# A nanobody against a cyanobacterial glutathione gamma-glutamylcysteinyltransferase

Target sequence: MIDRYLIARQGLTLSQLAALLQTYPVTVEQYYGSDLGLAEFRQILGISLGKANQYILVNYLRSSIGQETGGHISPLAAYHAEQDQVLILDVARYKYPPIWVSVQALWQAMQTIDPVSGKSRGFLVIHNREPNPKN

Starting nanobody (VHH): QVQLVESGGGLVQAGGSLRLSCAASGYTSSTFWFGWFRQAPGKEREGVAAMRGAGDITLYADSVKGRFTISRDKGKNTVYLQMDSLKPEDTATYYCAASSGGFSRTEADHWGQGTQVTVSS

Predicted complex (target, then binder):
Amino acid sequence: MIDRYLIARQGLTLSQLAALLQTYPVTVEQYYGSDLGLAEFRQILGISLGKANQYILVNYLRSSIGQETGGHISPLAAYHAEQDQVLILDVARYKYPPIWVSVQALWQAMQTIDPVSGKSRGFLVIHNREPNPKN
Amino acid sequence: QVQLVESGGGLVQAGGSLRLSCAASGYTSSTFWFGWFRQAPGKEREGVAAMRGAGDITLYADSVKGRFTISRDKGKNTVYLQMDSLKPEDTATYYCAASSGGFSRTEADHWGQGTQVTVSS
Repeated sequence: MIDRYLIARQGLTLSQLAALLQTYPVTVEQYYGSDLGLAEFRQILGISLGKANQYILVNYLRSSIGQETGGHISPLAAYHAEQDQVLILDVARYKYPPIWVSVQALWQAMQTIDPVSGKSRGFLVIHNREPNPKN
Repeated sequence: QVQLVESGGGLVQAGGSLRLSCAASGYTSSTFWFGWFRQAPGKEREGVAAMRGAGDITLYADSVKGRFTISRDKGKNTVYLQMDSLKPEDTATYYCAASSGGFSRTEADHWGQGTQVTVSS
């Protein structure tokens, strides 16, 4: 489901994707890579990927993780704390299998500038619709 | 419209403690982060502590880690910053902040008026 959605939306900026997702019954946190240190990124990954109702989409430059050039958006599936690696489930699965990358390499890949927006790349944390706001 | 009102600032000797409070109102389910920022004279404003509204993530600047604790009382819609082991370099105007998206080290959607904290040696 999400993979087909993301294939159709490659080429959007981070903020354009966030705005589009917010038309669905979800809540979206948006993070520019330039706005977070590595330690903050690691903490958000580790906690959010451990939650069943939270999903992470990362917007990154492929060449920064050893792939062909180009900006891309993929979901993250898992965080391996001992190796400090995160699993990217690339939506172009016939060309790019799932891979583990270091958190540092992915963080650096998000520091790159998206030429369409003039902003860094980054990631989204997507929450399924919460019940009524008790907080 | 999100409204944030800080209190609890003051003068304290080095090694002492203060607890800042931020009365928060008008936030929605899209308001995800509360934070404390500070600005010393001649310096840029910097984030010192932040929490996701659910309380499941807290973030701290390295300079305050282990000494400052951010927390929230959901029943009173109040965000706190407990500041222990204060040092003269913690002297600054402290601002409560809220964001309707993700965390940023330098920006927020809503700001309080600020409260002065002065740490004497």

The site on this Cyanophyceae enzyme combined strand residues (T27, E29, Q30, Y31, Q54, V125, H127), helical residues (S34, D35, E40, Q43, I44, I47, S48) and loop residues (L36, G37, K51). Both chains are numbered sequentially, without an antibody numbering scheme. All structures were computed, so every effect on binding is a prediction rather than a measurement.

Initially, the binder's CDR1 faced the strands, with W33 hydrogen-bonded to target E29 and Y31. CDR2 reached target E29, S48 and Q54 through R52 and lay along Q43, I44 and I47, while CDR3 met Y31, D35, L36 and E40. Each mutant was compared with the parent sequence, meaning the best design up to then.

## CDR3 and the surface around target D35

With S30D in CDR1 and G102A in CDR3, the first mutant was predicted to bind less well than the parent sequence. Binder S30 had made no lasting contact, while G102 had grazed target E29, Q30 and Y31. The mutant could not be placed reliably, leaving the cause unresolved.

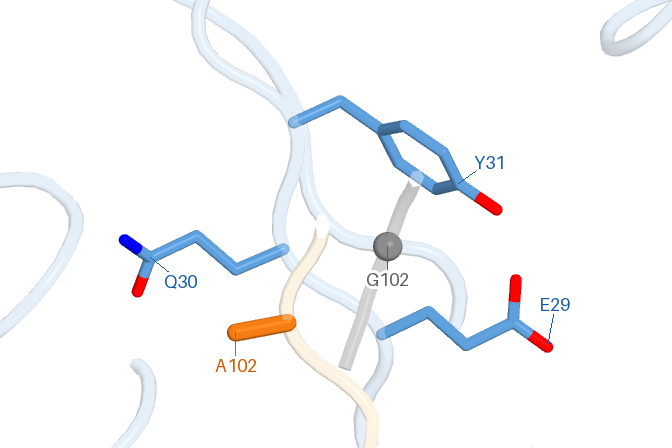
G102A beside target E29, Q30 and Y31, with the old side chain gray, the new one orange and target residues blue. Throughout, dashed lines are the polar contacts of just the one model drawn; the discussion ignores those that don't recur across predictions.

The CDR3 edits F103Y and T106K appeared to favor binding in the model, and both were kept. Binder F103 had rested against target Y31 and L36; the tyrosine retained only L36. T106 had just brushed target D35, whereas the longer, positive lysine formed a salt bridge with it. That pairing was a plausible benefit, though neither edit was tested alone.

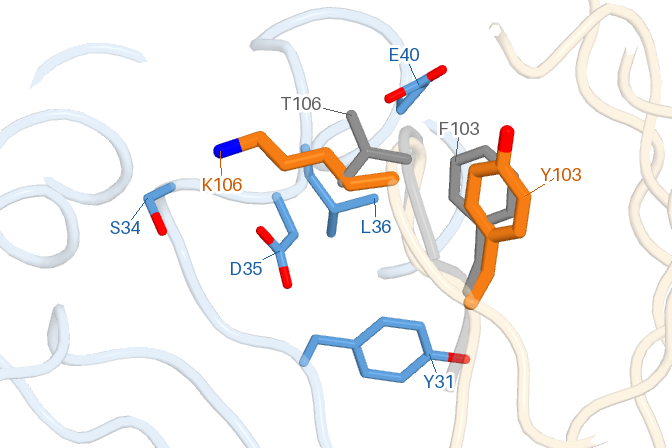
F103Y and T106K with target Y31, S34, D35, L36 and E40.

S29D in CDR1 with S104D in CDR3 was computed to be unfavorable for binding. Binder position 29 stayed clear of the target. S104 had sat against target D35, so its replacement brought two negative charges together, a likely source of repulsion. Binder R105 also lost its salt bridge to target E40, and L59 its contact with Q43.

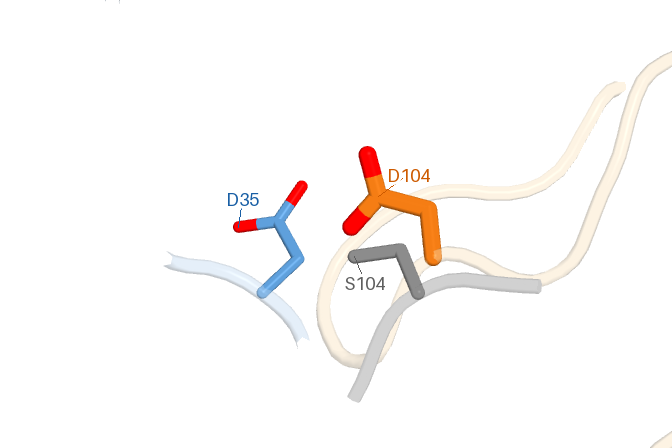
S104D next to target D35.

With R105K in CDR3, predicted affinity decreased relative to the parent sequence. The arginine had made a backbone-to-backbone hydrogen bond with target D35 and had both touched and salt-bridged E40. The lysine still touched D35, but left E40 and bonded to the S34 backbone instead. The pose shifted, and binder R52 lost its bond to target Q54. Conserving charge was apparently not enough to hold the loop in place.

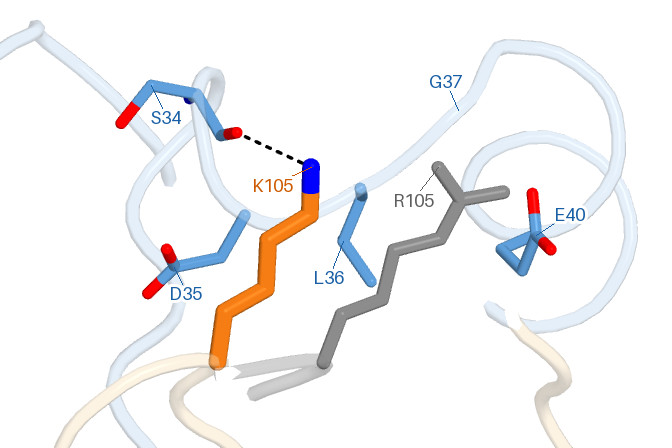
R105K among target S34, D35, L36, G37 and E40.

In the S99Y mutant, the modeled association was stronger than in the parent sequence, and this CDR3 edit was carried forward. Neither residue contacted the target steadily. Nearby, binder F32 took over target T27 and H127 from binder T31 and also met E29. The tyrosine may have reshaped the loops indirectly, but the contacts gave no clear explanation.

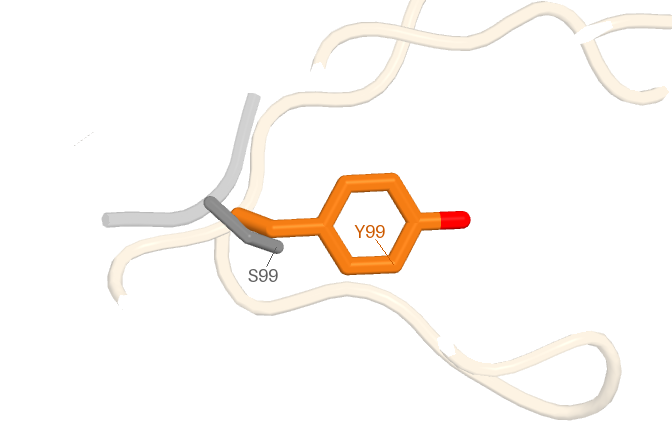
S99Y, with no target residue close enough to be drawn.

## CDR2 and CDR3 beside the target's E29–Y31 strand

Compared with the parent sequence, the binder carrying R52S in CDR2 and S104Y in CDR3 showed a large loss of predicted affinity. R52 had formed a salt bridge with target E29 and hydrogen bonds with S48 and Q54, while S104 had hydrogen-bonded to D35. No dependable pose emerged. Serine lacks arginine's reach and charge, and tyrosine may have crowded D35, so either edit could have been responsible.

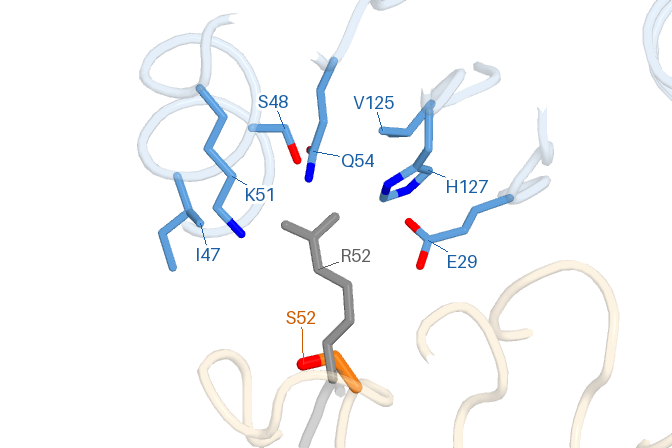
R52S with target residues including E29, S48 and Q54.

The CDR3 edit G102K was expected to leave the parent sequence the better binder. Glycine had allowed a backbone-to-backbone hydrogen bond with target Q30, whereas lysine merely leaned against that residue. Binder W33 lost its bond to target E29 and its contact with I44, and R52 came near the like-charged target K51. A side chain here seemed to disturb the close approach of the two backbones.

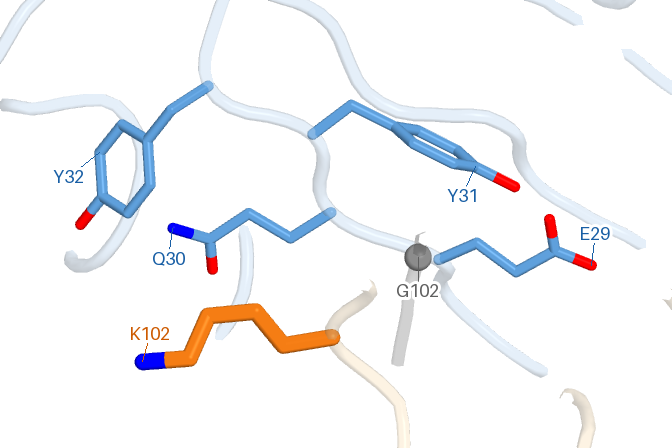
G102K beside target E29, Q30, Y31 and Y32.

G102E seemed strongly unfavorable to binding in the model. The glutamate only skimmed target Q30 and Y32, and the backbone bonding to Q30 passed to binder G101 and Y103. Binder W33 again lost target E29 and I44. Since both charges had fared poorly, the likelier problem was the loss of glycine's small size and flexibility.

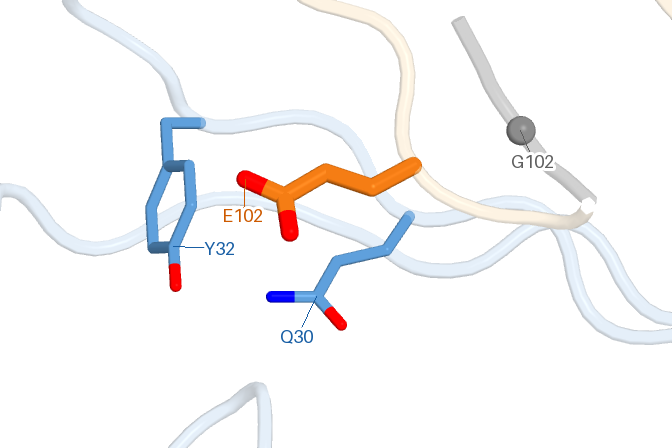
G102E near target Q30 and Y32, with the old binder laid onto the new pose.

L59Y in CDR2 with G102S in CDR3 was predicted to be very unfavorable for binding. Binder L59 had lain against target E40 and Q43, but tyrosine kept only E40. S102 touched target Q30 without the backbone bond, and binder W33 once more lost E29 and I44. This resembled the other glycine replacements, although L59Y may have contributed.

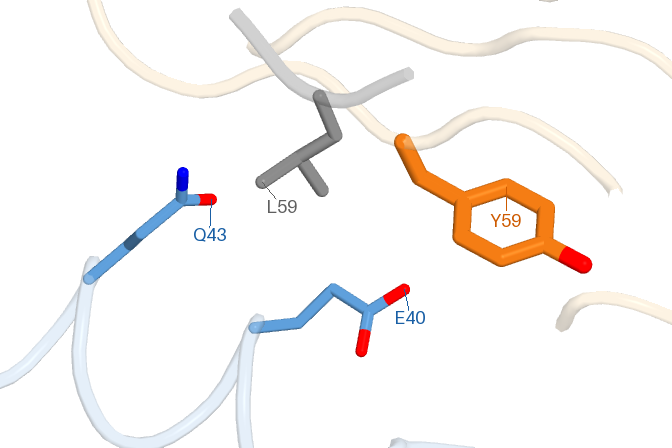
L59Y with target E40 and Q43.

## The three loops across the strands and helices

With F32K in CDR1 and R105L in CDR3, computed affinity increased, and this mutant became the parent sequence. Binder K32 kept phenylalanine's contacts with target T27 and E29 but not H127. L105 gave up the E40 salt bridge, yet preserved the backbone bond to target D35 and nestled against L36 and E40. Binder W33 lost its E29 bond, and Y103 loosened from L36. Leucine plausibly suited the nonpolar L36 and, unlike K105, kept the loop seated, but the gain could not be assigned to either edit.

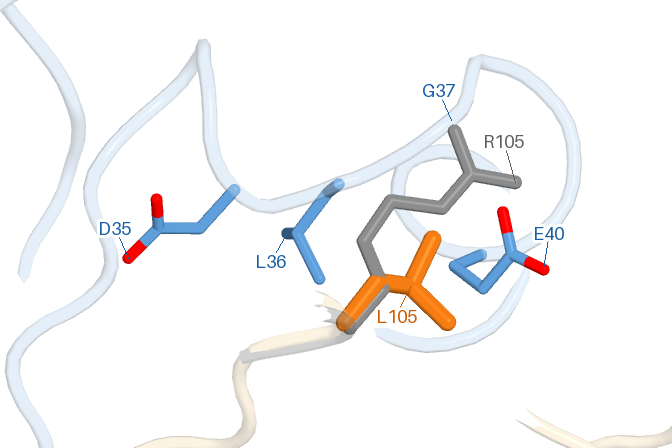
R105L among target D35, L36, G37 and E40.

In the R52Y mutant, modeled binding was far weaker than in the parent sequence. The CDR2 tyrosine touched target I47 in place of arginine's salt bridge to E29 and hydrogen bonds to S48 and Q54. Neighboring binder D56 also lost its salt bridge to target K51. This isolated edit suggested that the polar pocket needed arginine's charge and multiple hydrogen-bond donors.

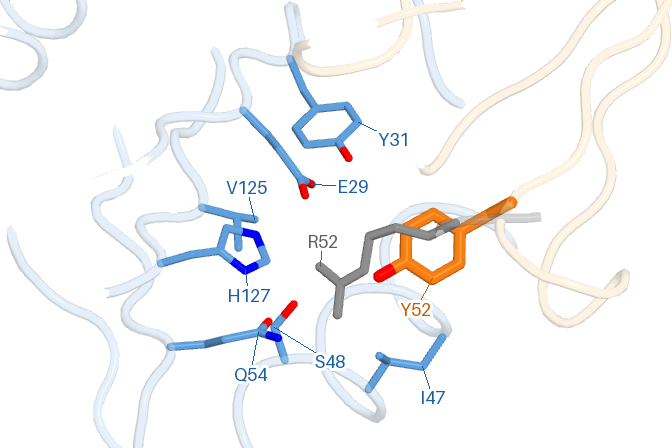
R52Y with target residues including E29, I47, S48 and Q54.

Relative to the parent sequence, T58M in CDR2 with G102D in CDR3 brought a steep drop in predicted affinity. Binder position 58 remained marginal, with methionine grazing target I47 as well as Q43. D102 bonded to the target Q30 backbone, replacing glycine's backbone-to-backbone link, but pressed its negative charge close to E29. Binder W33 lost target Y31 and I44. Repulsion may have compounded the loss of glycine, though the edits were not separated.

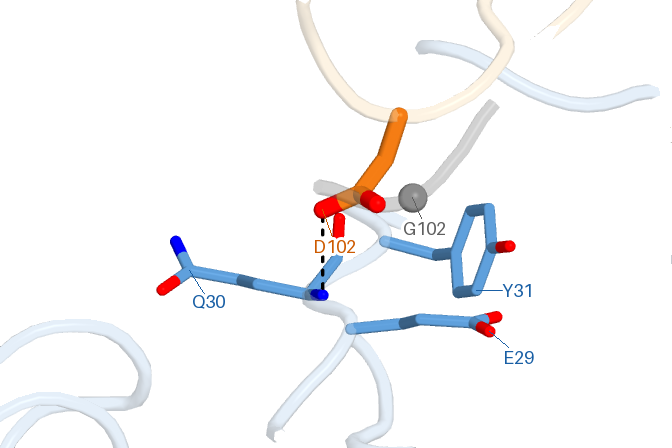
G102D beside target E29, Q30 and Y31.

With K32N in CDR1, the mutant was expected to roughly match the parent sequence, which was retained. The lysine had lain against target T27 and E29, while the shorter asparagine made no persistent contact. Those contacts therefore seemed to contribute little, hinting that R105L had mattered more in the earlier pair.

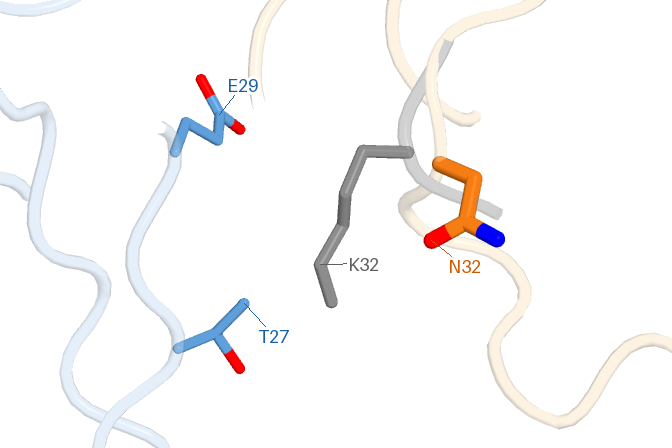
K32N with target T27 and E29.

I57Y in CDR2 with Y103T in CDR3 appeared highly unfavorable to predicted binding. Binder I57 had fitted against target I44 and I47, whereas Y103 only lightly touched Y31 and L36. The mutant's placement was too uncertain to interpret. Tyrosine may have been too bulky for the isoleucine patch, or the smaller threonine may have left CDR3 less supported.

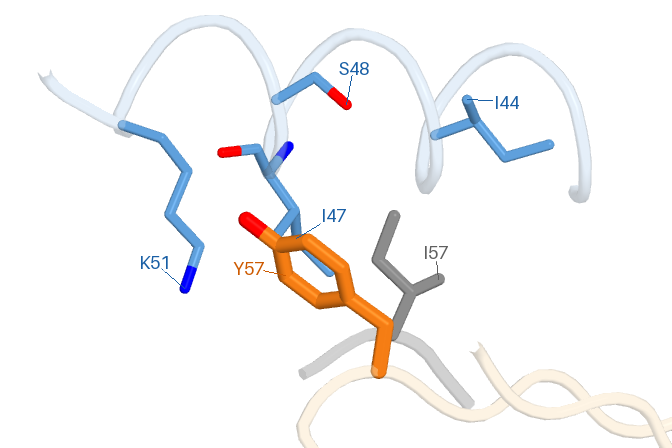
I57Y near target I44, I47, S48 and K51, with the mutant laid onto the earlier design's pose.

L59P in CDR2 with S104L in CDR3 was computed to be severely unfavorable for binding. Binder L59 had covered target E40 and Q43, and S104 had hydrogen-bonded to D35. Again, no trustworthy pose resulted. Proline could have distorted the backbone, and leucine has no hydroxyl to offer D35, but their effects could not be told apart.

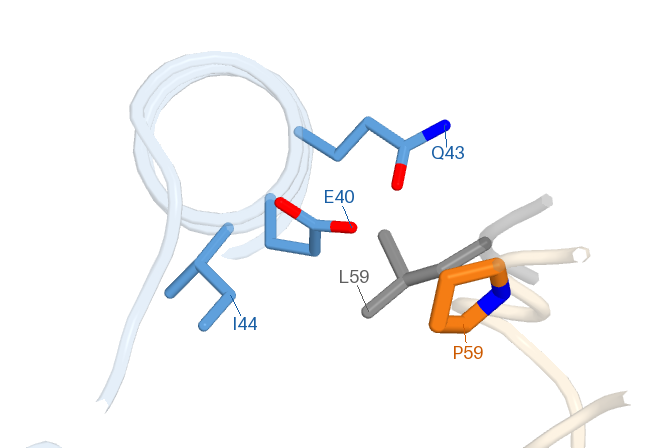
L59P with target E40, Q43 and I44.

## The whole interface

The best design carried F32K, S99Y, F103Y, R105L and T106K. It was predicted to bind far better than the starting nanobody, with a confidently modeled interface.

Final sequence: QVQLVESGGGLVQAGGSLRLSCAASGYTSSTKWFGWFRQAPGKEREGVAAMRGAGDITLYADSVKGRFTISRDKGKNTVYLQMDSLKPEDTATYYCAAYSGGYSLKEADHWGQGTQVTVSS

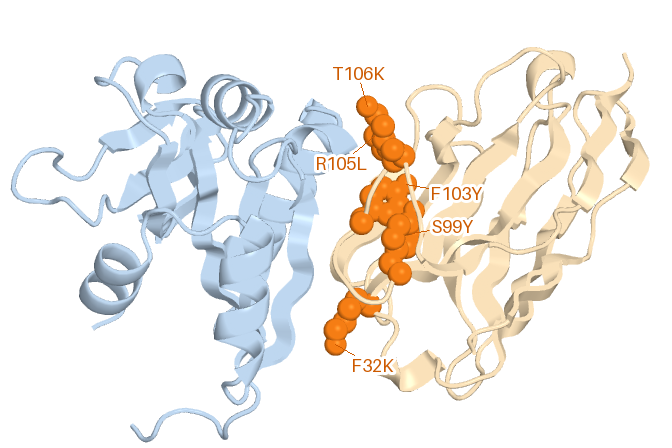
The final complex, with the target pale blue, the binder pale orange and side chains that differ from the start as orange spheres.

The predictions favored arginine at binder position 52, joining target E29, S48 and Q54, and glycine at 102, bonding to the Q30 backbone. Around target D35 they favored, on evidence from paired edits, a small hydrogen-bonding serine at 104, a leucine at 105 that kept its backbone bond while covering L36 and E40, and a lysine at 106.

Binder W33, I57 and L59 supplied largely nonpolar surface against target I44, I47, E40 and Q43, while D56 paired with K51, although none was edited alone. Tyrosine at 99 appeared to help indirectly, and position 32 accepted either lysine or asparagine. The models argued against any tested side chain at 102, replacing R52, lysine at 105, acidic groups beside target E29 or D35 and, less certainly, bulky residues at 57 or 104 and tyrosine or proline at 59.